The target is a DUF7336 domain-containing protein from Chryseobacterium, possibly just one domain of it.

Target sequence: MKNFIYTLEHIYRDESHTDCKLLGFFDDLRELERIKNIASKFSGFKDYPHGFTIKKNELDKVHWNVGFHTIVGEIGRDYLPDEDLIDEDTYIAQNLKSIFSISHIYTVDTSTDDERIIGAFSNLVMAEQVVEQLKEQPGFKDYPENFIIDEVELNQLLWTSGF

Starting minibinder: MSELEKRFEELKKVGYNEKDLEELKKLAEKVLKKHPEYEDTFLLINRVLKRRKRMGKRGKEKQKQEVMKLIDKIGDEYKEELRKILEKIFKR

The predicted pose of the binder on its target:
């Protein structure tokens, strides 16, 4: 049985730039819509209301199995999307107060980060095991200190402004 | 306006205490007047601070450690003043 959560993101794009902000993790769409309405009034977000994006995301799934690497001709399919699922086979997580978000952030230069949001995990022990396994992978093994496991309460706004 | 000044203006929107940010900005300007070679270091500090102000306890501690590592590259003359203001920023 696969458990999911909702995420709320805001994505801004122009011809040369994409800015994606993860605004929160949610188990309740009503609460998500309330938080989205609050966020929609903030500077940056209010001018680009079409940037708000709601998704279902599989819990306990690794979405990046390699980190940033600059080997020419080898950057391929680094992102592992959720599998296609029929809505009837998906369940929203229950009995969780929080999740454990894993990210890896590599600073490319003074203006640019490569941030890989590896996934949301239901408990700390699992998140720690995932990080230890990923530390052996290309891109991650050279920057093992750059993993962040963060406990994030569900149904909270993580960001207070746009760009 | 300079790139660094622009980044300090953007940080005000992240949710940090504005008086603390202004103090950091003034100290950065003082350092850069004598040591312009540290500009990239302050740009990187701003980059880290902008990422996610409202992280949980683990994320905040990691962010703080990353910023403190960056200020270790700055000469001893200003290092303690920078640590003090950054400690204040992360406490609030």
């Amino acid at each position: 049985m696969k458990n999911f959560i909702y995420t709320l993101e805001h994505i801004y794009r122009d011809e040369s730039h994409t800015d994606c902000k993860l605004l929160g993790f949610f188990d309740d769409l009503r609460e998500l819509e309330r938080i989205k309405n609050i966020a929609s009034k903030f500077s940056g977000f209010k001018d680009y209301p079409h940037g708000f994006t709601i998704k279902k995301n599989e819990l306990d799934k690794v979405h990046w199995n390699v980190g940033f690497h600059t080997i020419v001709g080898e950057i391929g399919r680094d992102y592992l999307p959720d599998e296609d699922l029929i809505d009837e086979d998906t369940y929203i997580a229950q009995n969780l107060k929080s999740i454990f978000s894993i990210s890896h952030i590599y600073t490319v230069d003074t203006s640019t980060d490569d941030e890989r949001i590896i996934g949301a995990f239901s408990n700390l022990v699992m998140a720690e095991q995932v990080v230890e396994q990923l530390k052996e992978q290309p891109g991650f093994k050279d920057y093992p200190e750059n993993f962040i496991i963060d406990e994030v309460e569900l149904n909270q706004l993580l960001w207070t402004s746009g760009f | 306006m300079s790139e660094l000044e622009k980044r300090f203006e953007e940080l005000k929107k992240v949710g940090y205490n504005e008086k603390d940010l202004e103090e950091l900005k003034k100290l950065a300007e003082k350092v850069l007047k004598k040591h312009p070679e540290y500009e990239d270091t302050f740009l990187l500090i701003n980059r880290v601070l902008k990422r996610r102000k409202r992280m949980g306890k683990r994320g905040k501690e990691k962010q703080k450690q990353e910023v403190m590592k960056l200020i270790d590259k700055i000469g001893d003359e200003y290092k303690e003043e920078l640590r003090k203001i950054l400690e204040k920023i992360f406490k609030r």

All the structures and binding effects here are computed rather than measured, so they may be mistaken.

The first candidate, L43M, leaves predicted binding about the same. On the binder's third helix, L43 rests against T110 in a target loop, and methionine does likewise, although the binder's R52 loses touch with target W159. Either hydrophobic side chain seems able to cover the threonine. The starting sequence remains the working design.

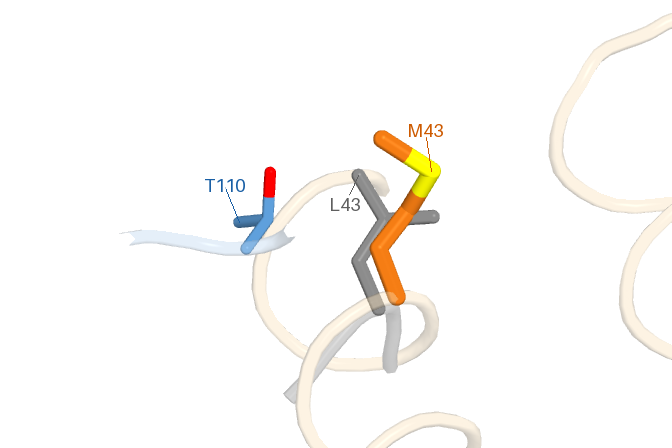
L43M beside target T110, with the old side chain in gray, the new one in orange and target residues in blue. These views use one predicted model apiece and draw its polar contacts as dashes; the text goes by what most predictions agree on, which may be fewer bonds.

K50E/G59S is expected to reduce affinity sharply. In the working design, K50 on helix 3 only grazes target W159, while G59 on helix 4 hydrogen bonds through its backbone to target D150. The mutant has no reliable modelled placement, so its contacts are unknown. Reversing the charge at 50 or adding a side chain at 59 could be responsible, and this pair cannot separate the two.

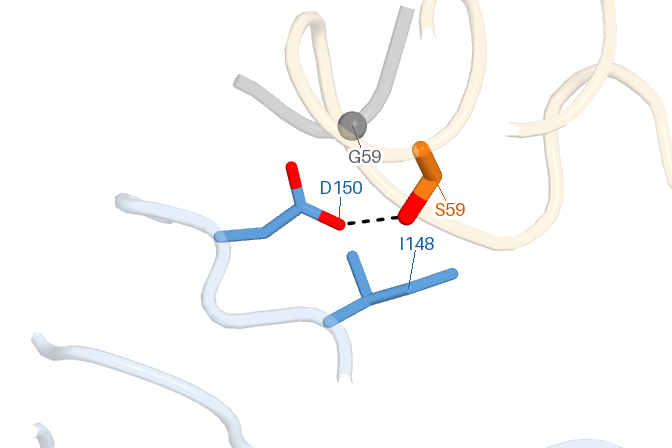
G59S with target residues I148 and D150.

With G59V/K69Y, predicted binding is much weaker. Valine puts a branched side chain where the binder's backbone meets target D150, and tyrosine cannot reproduce the salt bridge from K69, also on helix 4, to target E145. The complex is too uncertain to show which matters more. Both pairs that replace G59 have now fared badly, which makes that position a suspect.

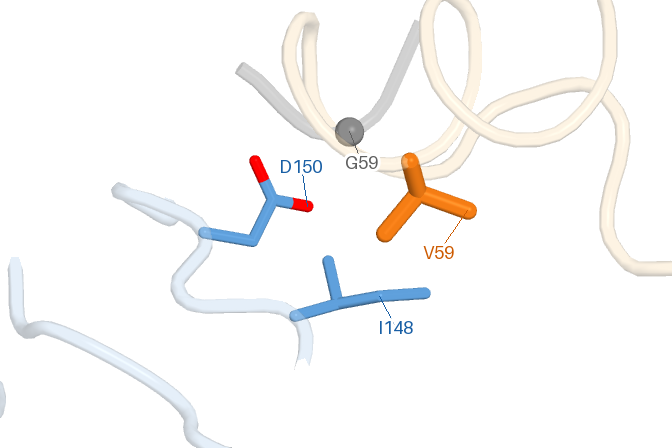
G59V near I148 and D150 of the target.

K50R gives lower predicted affinity, even though it keeps the positive charge. The lysine has only marginal contact with target W159, and the arginine version yields no trustworthy arrangement to compare it with. The larger guanidinium group may be harder to accommodate, but the contacts do not explain the drop.

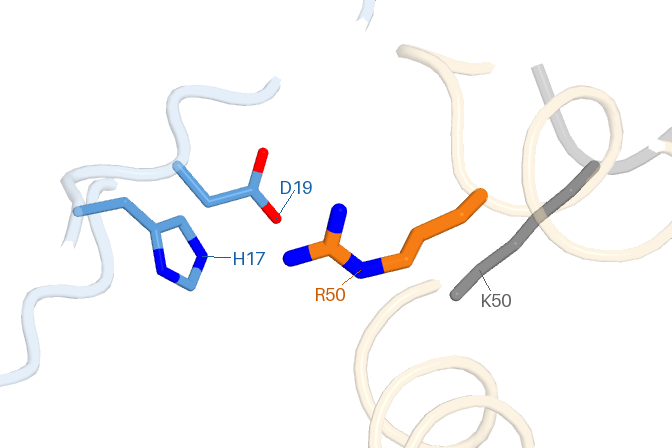
K50R shown with target H17 and D19.

G59L on its own is expected to be a far weaker binder, and it cannot be placed on the target with any certainty. This isolates position 59: replacing the glycine is enough to do the damage. Since serine, valine and leucine all appear in poor candidates, the likely reason is space. Having no side chain may be what lets the start of helix 4 come close enough to hydrogen bond with target D150.

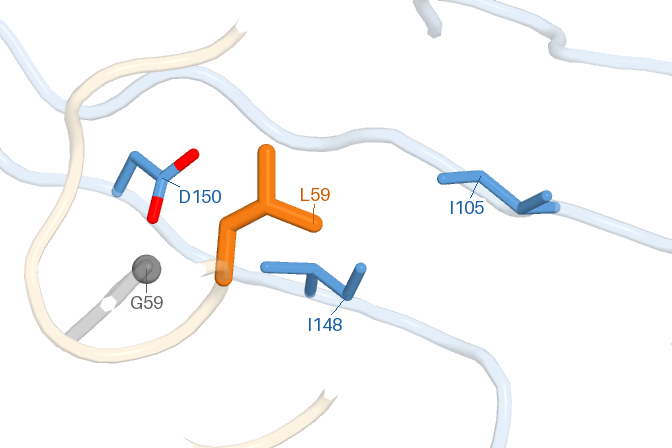
G59L among target residues I105, I148 and D150.

R54H makes no appreciable difference to predicted affinity. R54, late in helix 3, has no consistent partner on the target, and histidine only brushes target E115 and D150. Elsewhere the binder's R47 picks up contact with T112, while its R52 leaves W159. The arginine apparently contributes little here, and the working design is unchanged.

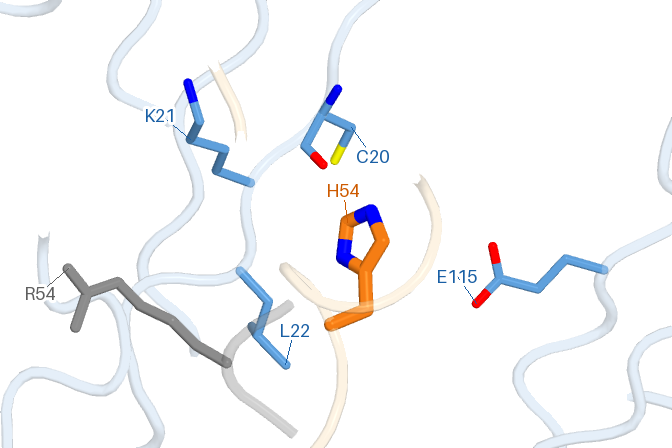
R54H with target C20, K21, L22 and E115, the old binder overlaid on the new pose.

For R47D, predicted affinity is far lower. R47 on helix 3 is well connected: it lies against target S111 and D113, hydrogen bonds to the S111 backbone and forms a salt bridge with D113. No dependable model of the mutant complex emerges. Aspartate is much shorter and would bring a negative charge toward D113, so lost reach and repulsion are both plausible causes.

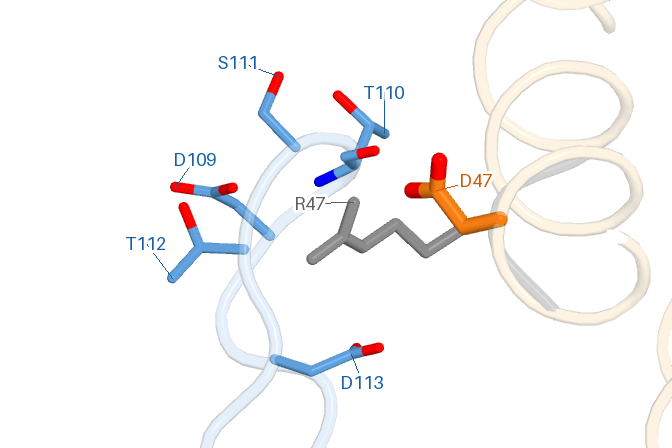
R47D overlaid on the earlier design's pose, beside target residues D109 through D113.

R7E/E66P is expected to bind about as well as the working design. R7 on helix 1 hydrogen bonds to target S111 and the backbone of T110, whereas glutamate makes no lasting contact. E66 on helix 4 skims target T107, and proline loses even that. The binder also gives up the R51 hydrogen bond to T107 and the R52 contact with W159, but its L44 now meets D109 and its R54 meets W159. The R7 hydrogen bonds therefore look dispensable, at least in this combination. Neither mutation is kept.

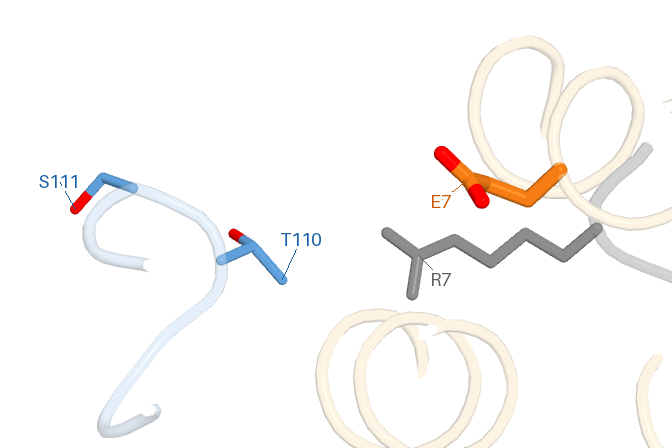
R7E next to target T110 and S111.

R47S makes predicted binding much weaker, again without a credible bound structure. Serine is uncharged, so repulsion from target D113 cannot be the whole story at this position. What serine and aspartate share is shortness. Probably neither reaches far enough to cover target S111 and D113 as arginine does, and neither can replace its salt bridge.

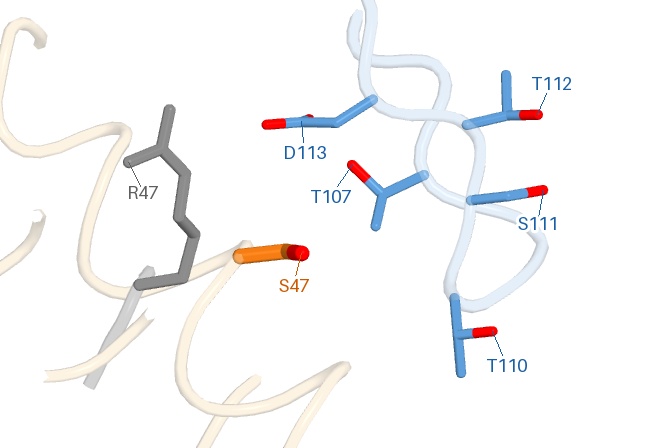
R47S with target T107 and the stretch from T110 to D113.

V14T/R58E is expected to be a weaker binder. V14 on helix 1 hydrogen bonds through its backbone to target T160. R58 on helix 4 lies along target I149 and donates a hydrogen bond to its backbone. Glutamate cannot donate that bond and would sit near acidic D150, which makes R58E a reasonable suspect. However, the mutant's position is unresolved, and the threonine could contribute too.

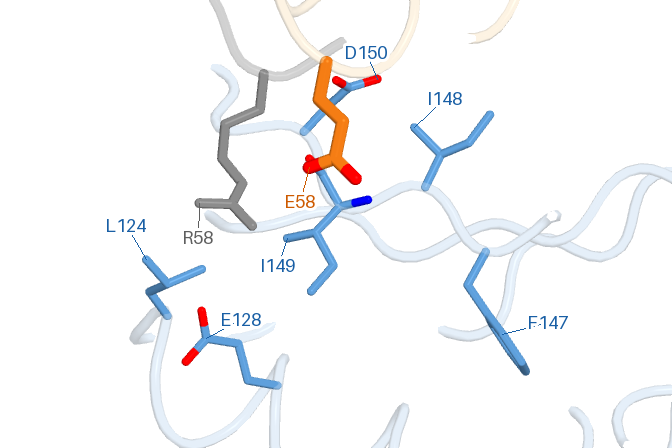
R58E with target L124, E128 and the strand from F147 to D150.

Predicted affinity holds steady with D40H. On helix 3, D40 sits against target T110, and histidine makes only a glancing contact there. Farther away, the binder's R58 gains a salt bridge with target E128. Position 40 does not appear to need its negative charge or a snug fit, but the mutation offers no advantage and is left behind.

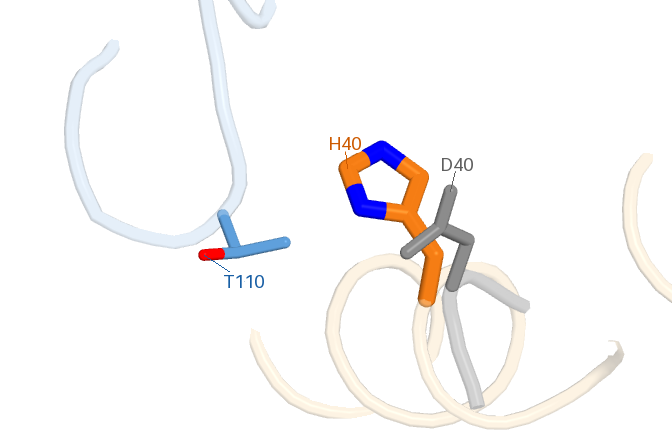
D40H beside T110 of the target.

R47L/K62D leaves predicted binding essentially unchanged. Leucine still lies against target S111 and D113, though without arginine's hydrogen bond or salt bridge. On helix 4, K62 hydrogen bonds to the backbone of target E145 and leans on I148, while aspartate retains just a faint touch of I148. Set beside R47D and R47S, this suggests that position 47 needs enough bulk to cover the surface more than it needs a positive charge, although compensation by K62D cannot be excluded. The working design stays as it is.

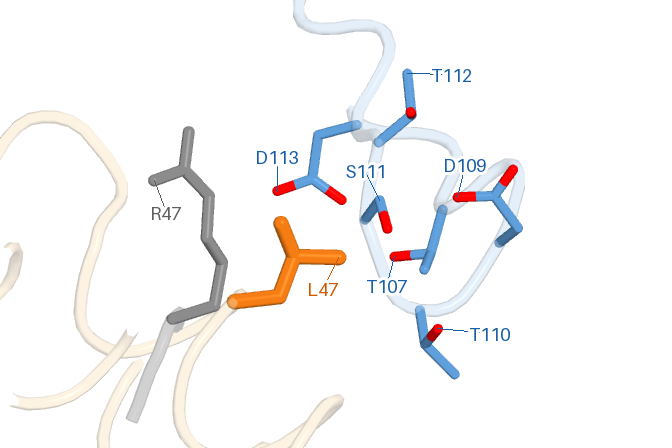
R47L with target T107 and residues D109 through D113.

G56P is expected to reduce affinity severely. G56 sits in the binder's loop between helices 3 and 4, in light contact with target D150 and E151, and the proline version has no convincing docked position. Glycine permits backbone angles that proline forbids, and proline also lacks an amide hydrogen. The mutation may distort the turn that presents R58 and G59 to the target.

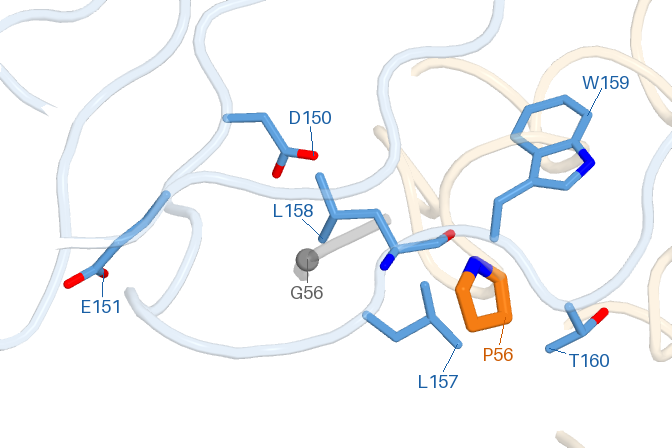
G56P overlaid on the earlier design's pose, near target D150, E151 and L157 through T160.

With V14A, predicted binding is much stronger. The backbone hydrogen bond from V14 to target T160 disappears, and alanine has no persistent target contact at all. The other changes occur elsewhere: the binder's R47 gains contact with T112, R54 with W159 and M55 with I148, while R52 leaves W159 and K62 leaves I148. Alanine is smaller and favors a helix more than the beta-branched valine or threonine, so it may help the binder fold or settle against the target. The contacts alone do not account for so large a gain. V14A becomes the working design.

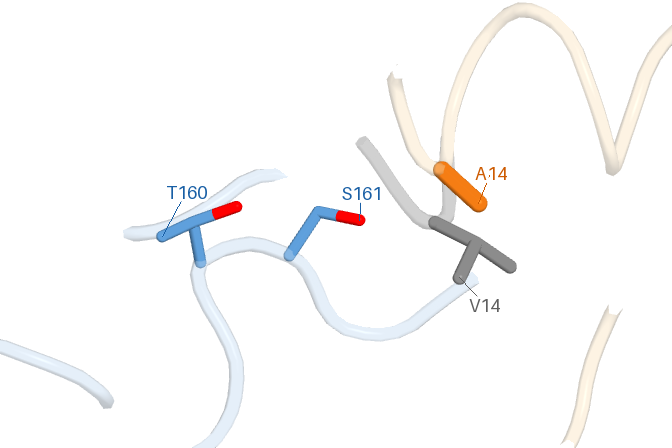
V14A with target T160 and S161.

K50Y/R54G, added on top of V14A, is expected to enhance affinity. In the working design, binder K50 lies close to target K21, pairing two positive charges. Tyrosine instead hydrogen bonds to K21 and rests against W159. Glycine at 54 gives up most of arginine's contact with W159, only brushing it and L158, while binder K53 now meets the tryptophan. R58 shifts its side-chain contact from I149 to D150 and hydrogen bonds to the I149 backbone. The R51 hydrogen bond to T107 and the M55 contact with I148 are lost.

A neutral aromatic residue plausibly suits a site between a lysine and a tryptophan, which would also fit the poor showing of K50R. Glycine may make room, and neither mutation is tested alone, so the credit belongs to the pair. Both join the working design.

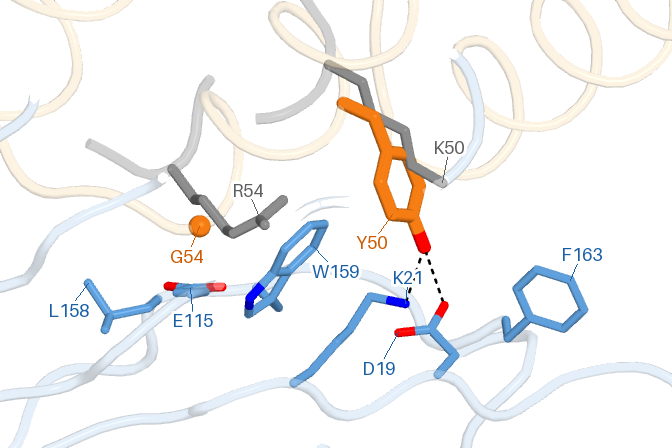
K50Y/R54G with target D19, K21, E115, L158, W159 and F163.

On this background, R47H has about the same predicted affinity. Histidine keeps contact with target S111 and D113, loses T112, and replaces the D113 salt bridge with a hydrogen bond. The binder's R51 regains its hydrogen bond to T107, and its R58 lies against I149 again. Like leucine, histidine seems large enough to fill a space that serine and aspartate cannot. Arginine stays in the working design.

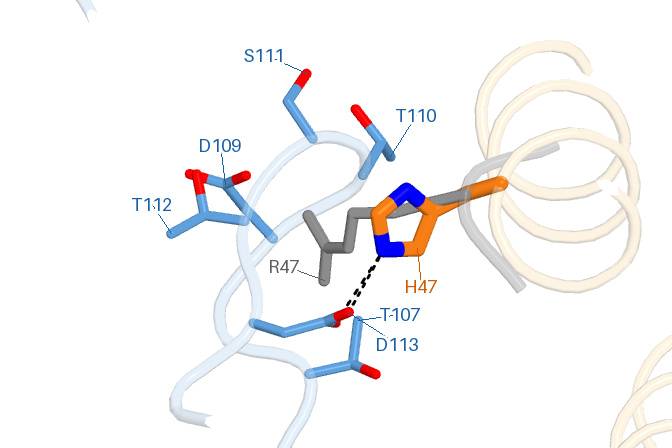
R47H alongside target T107 and D109 through D113.

Predicted binding is weaker with R51L. On helix 3, R51 both lies against target I105 and forms a salt bridge with D113. Leucine preserves the hydrophobic contact but cannot pair with the aspartate. Binder Y50 gains contact with target D19, and binder R7 loses its hydrogen bond to S111. The missing salt bridge is the likeliest cause, suggesting that charge matters more at 51 than at 47. The mutation is not kept.

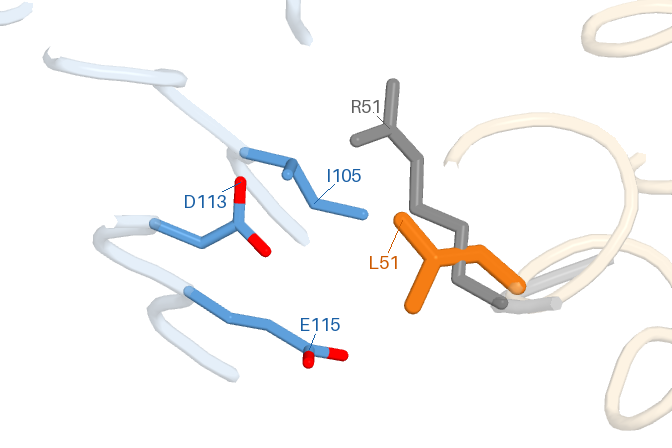
R51L with target I105, D113 and E115.

The best design overall is V14A/K50Y/R54G, with much higher predicted affinity than the starting sequence and a confidently modelled interface.

Final sequence: MSELEKRFEELKKAGYNEKDLEELKKLAEKVLKKHPEYEDTFLLINRVLYRRKGMGKRGKEKQKQEVMKLIDKIGDEYKEELRKILEKIFKR

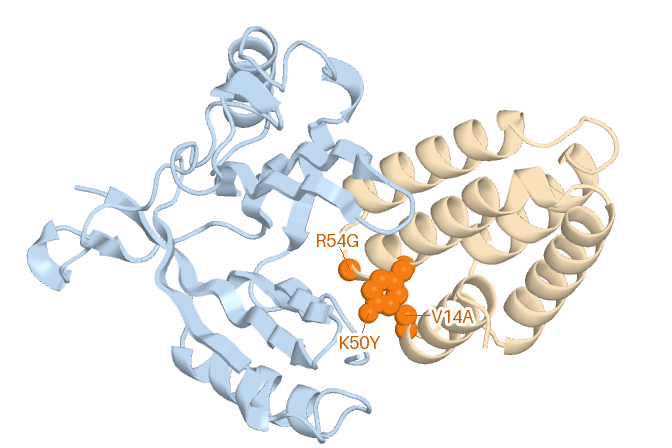
The whole final complex, with the target in pale blue, the binder in pale orange and the side chains that differ from the start as orange spheres.

Against this target, the predictions favor a binder whose third helix covers the T110 to D113 stretch and reaches across to W159. Binder positions 40, 43 and 44 surround target T110, with some latitude at 40 and 43. Position 47 wants a reasonably large side chain over S111 and D113: arginine or histidine serves, as does leucine alongside K62D. Position 51 favors arginine, which can touch I105 while pairing with D113. Near target K21 and W159, the preferred combination is tyrosine at 50 with glycine at 54.

At the turn into helix 4, the models favor a close backbone approach to target D150. Glycines at 56 and 59 both hydrogen bond to it in the final design, with R58 engaging the same target strand. On helix 1, alanine is strongly preferred to valine at 14, even without a direct contact.

The changes predicted to hurt are short side chains at 47, arginine at 50, leucine at 51, proline at 56 and added bulk at 59. Glutamate at 50 or 58 also deserves caution, though each appears only together with another mutation.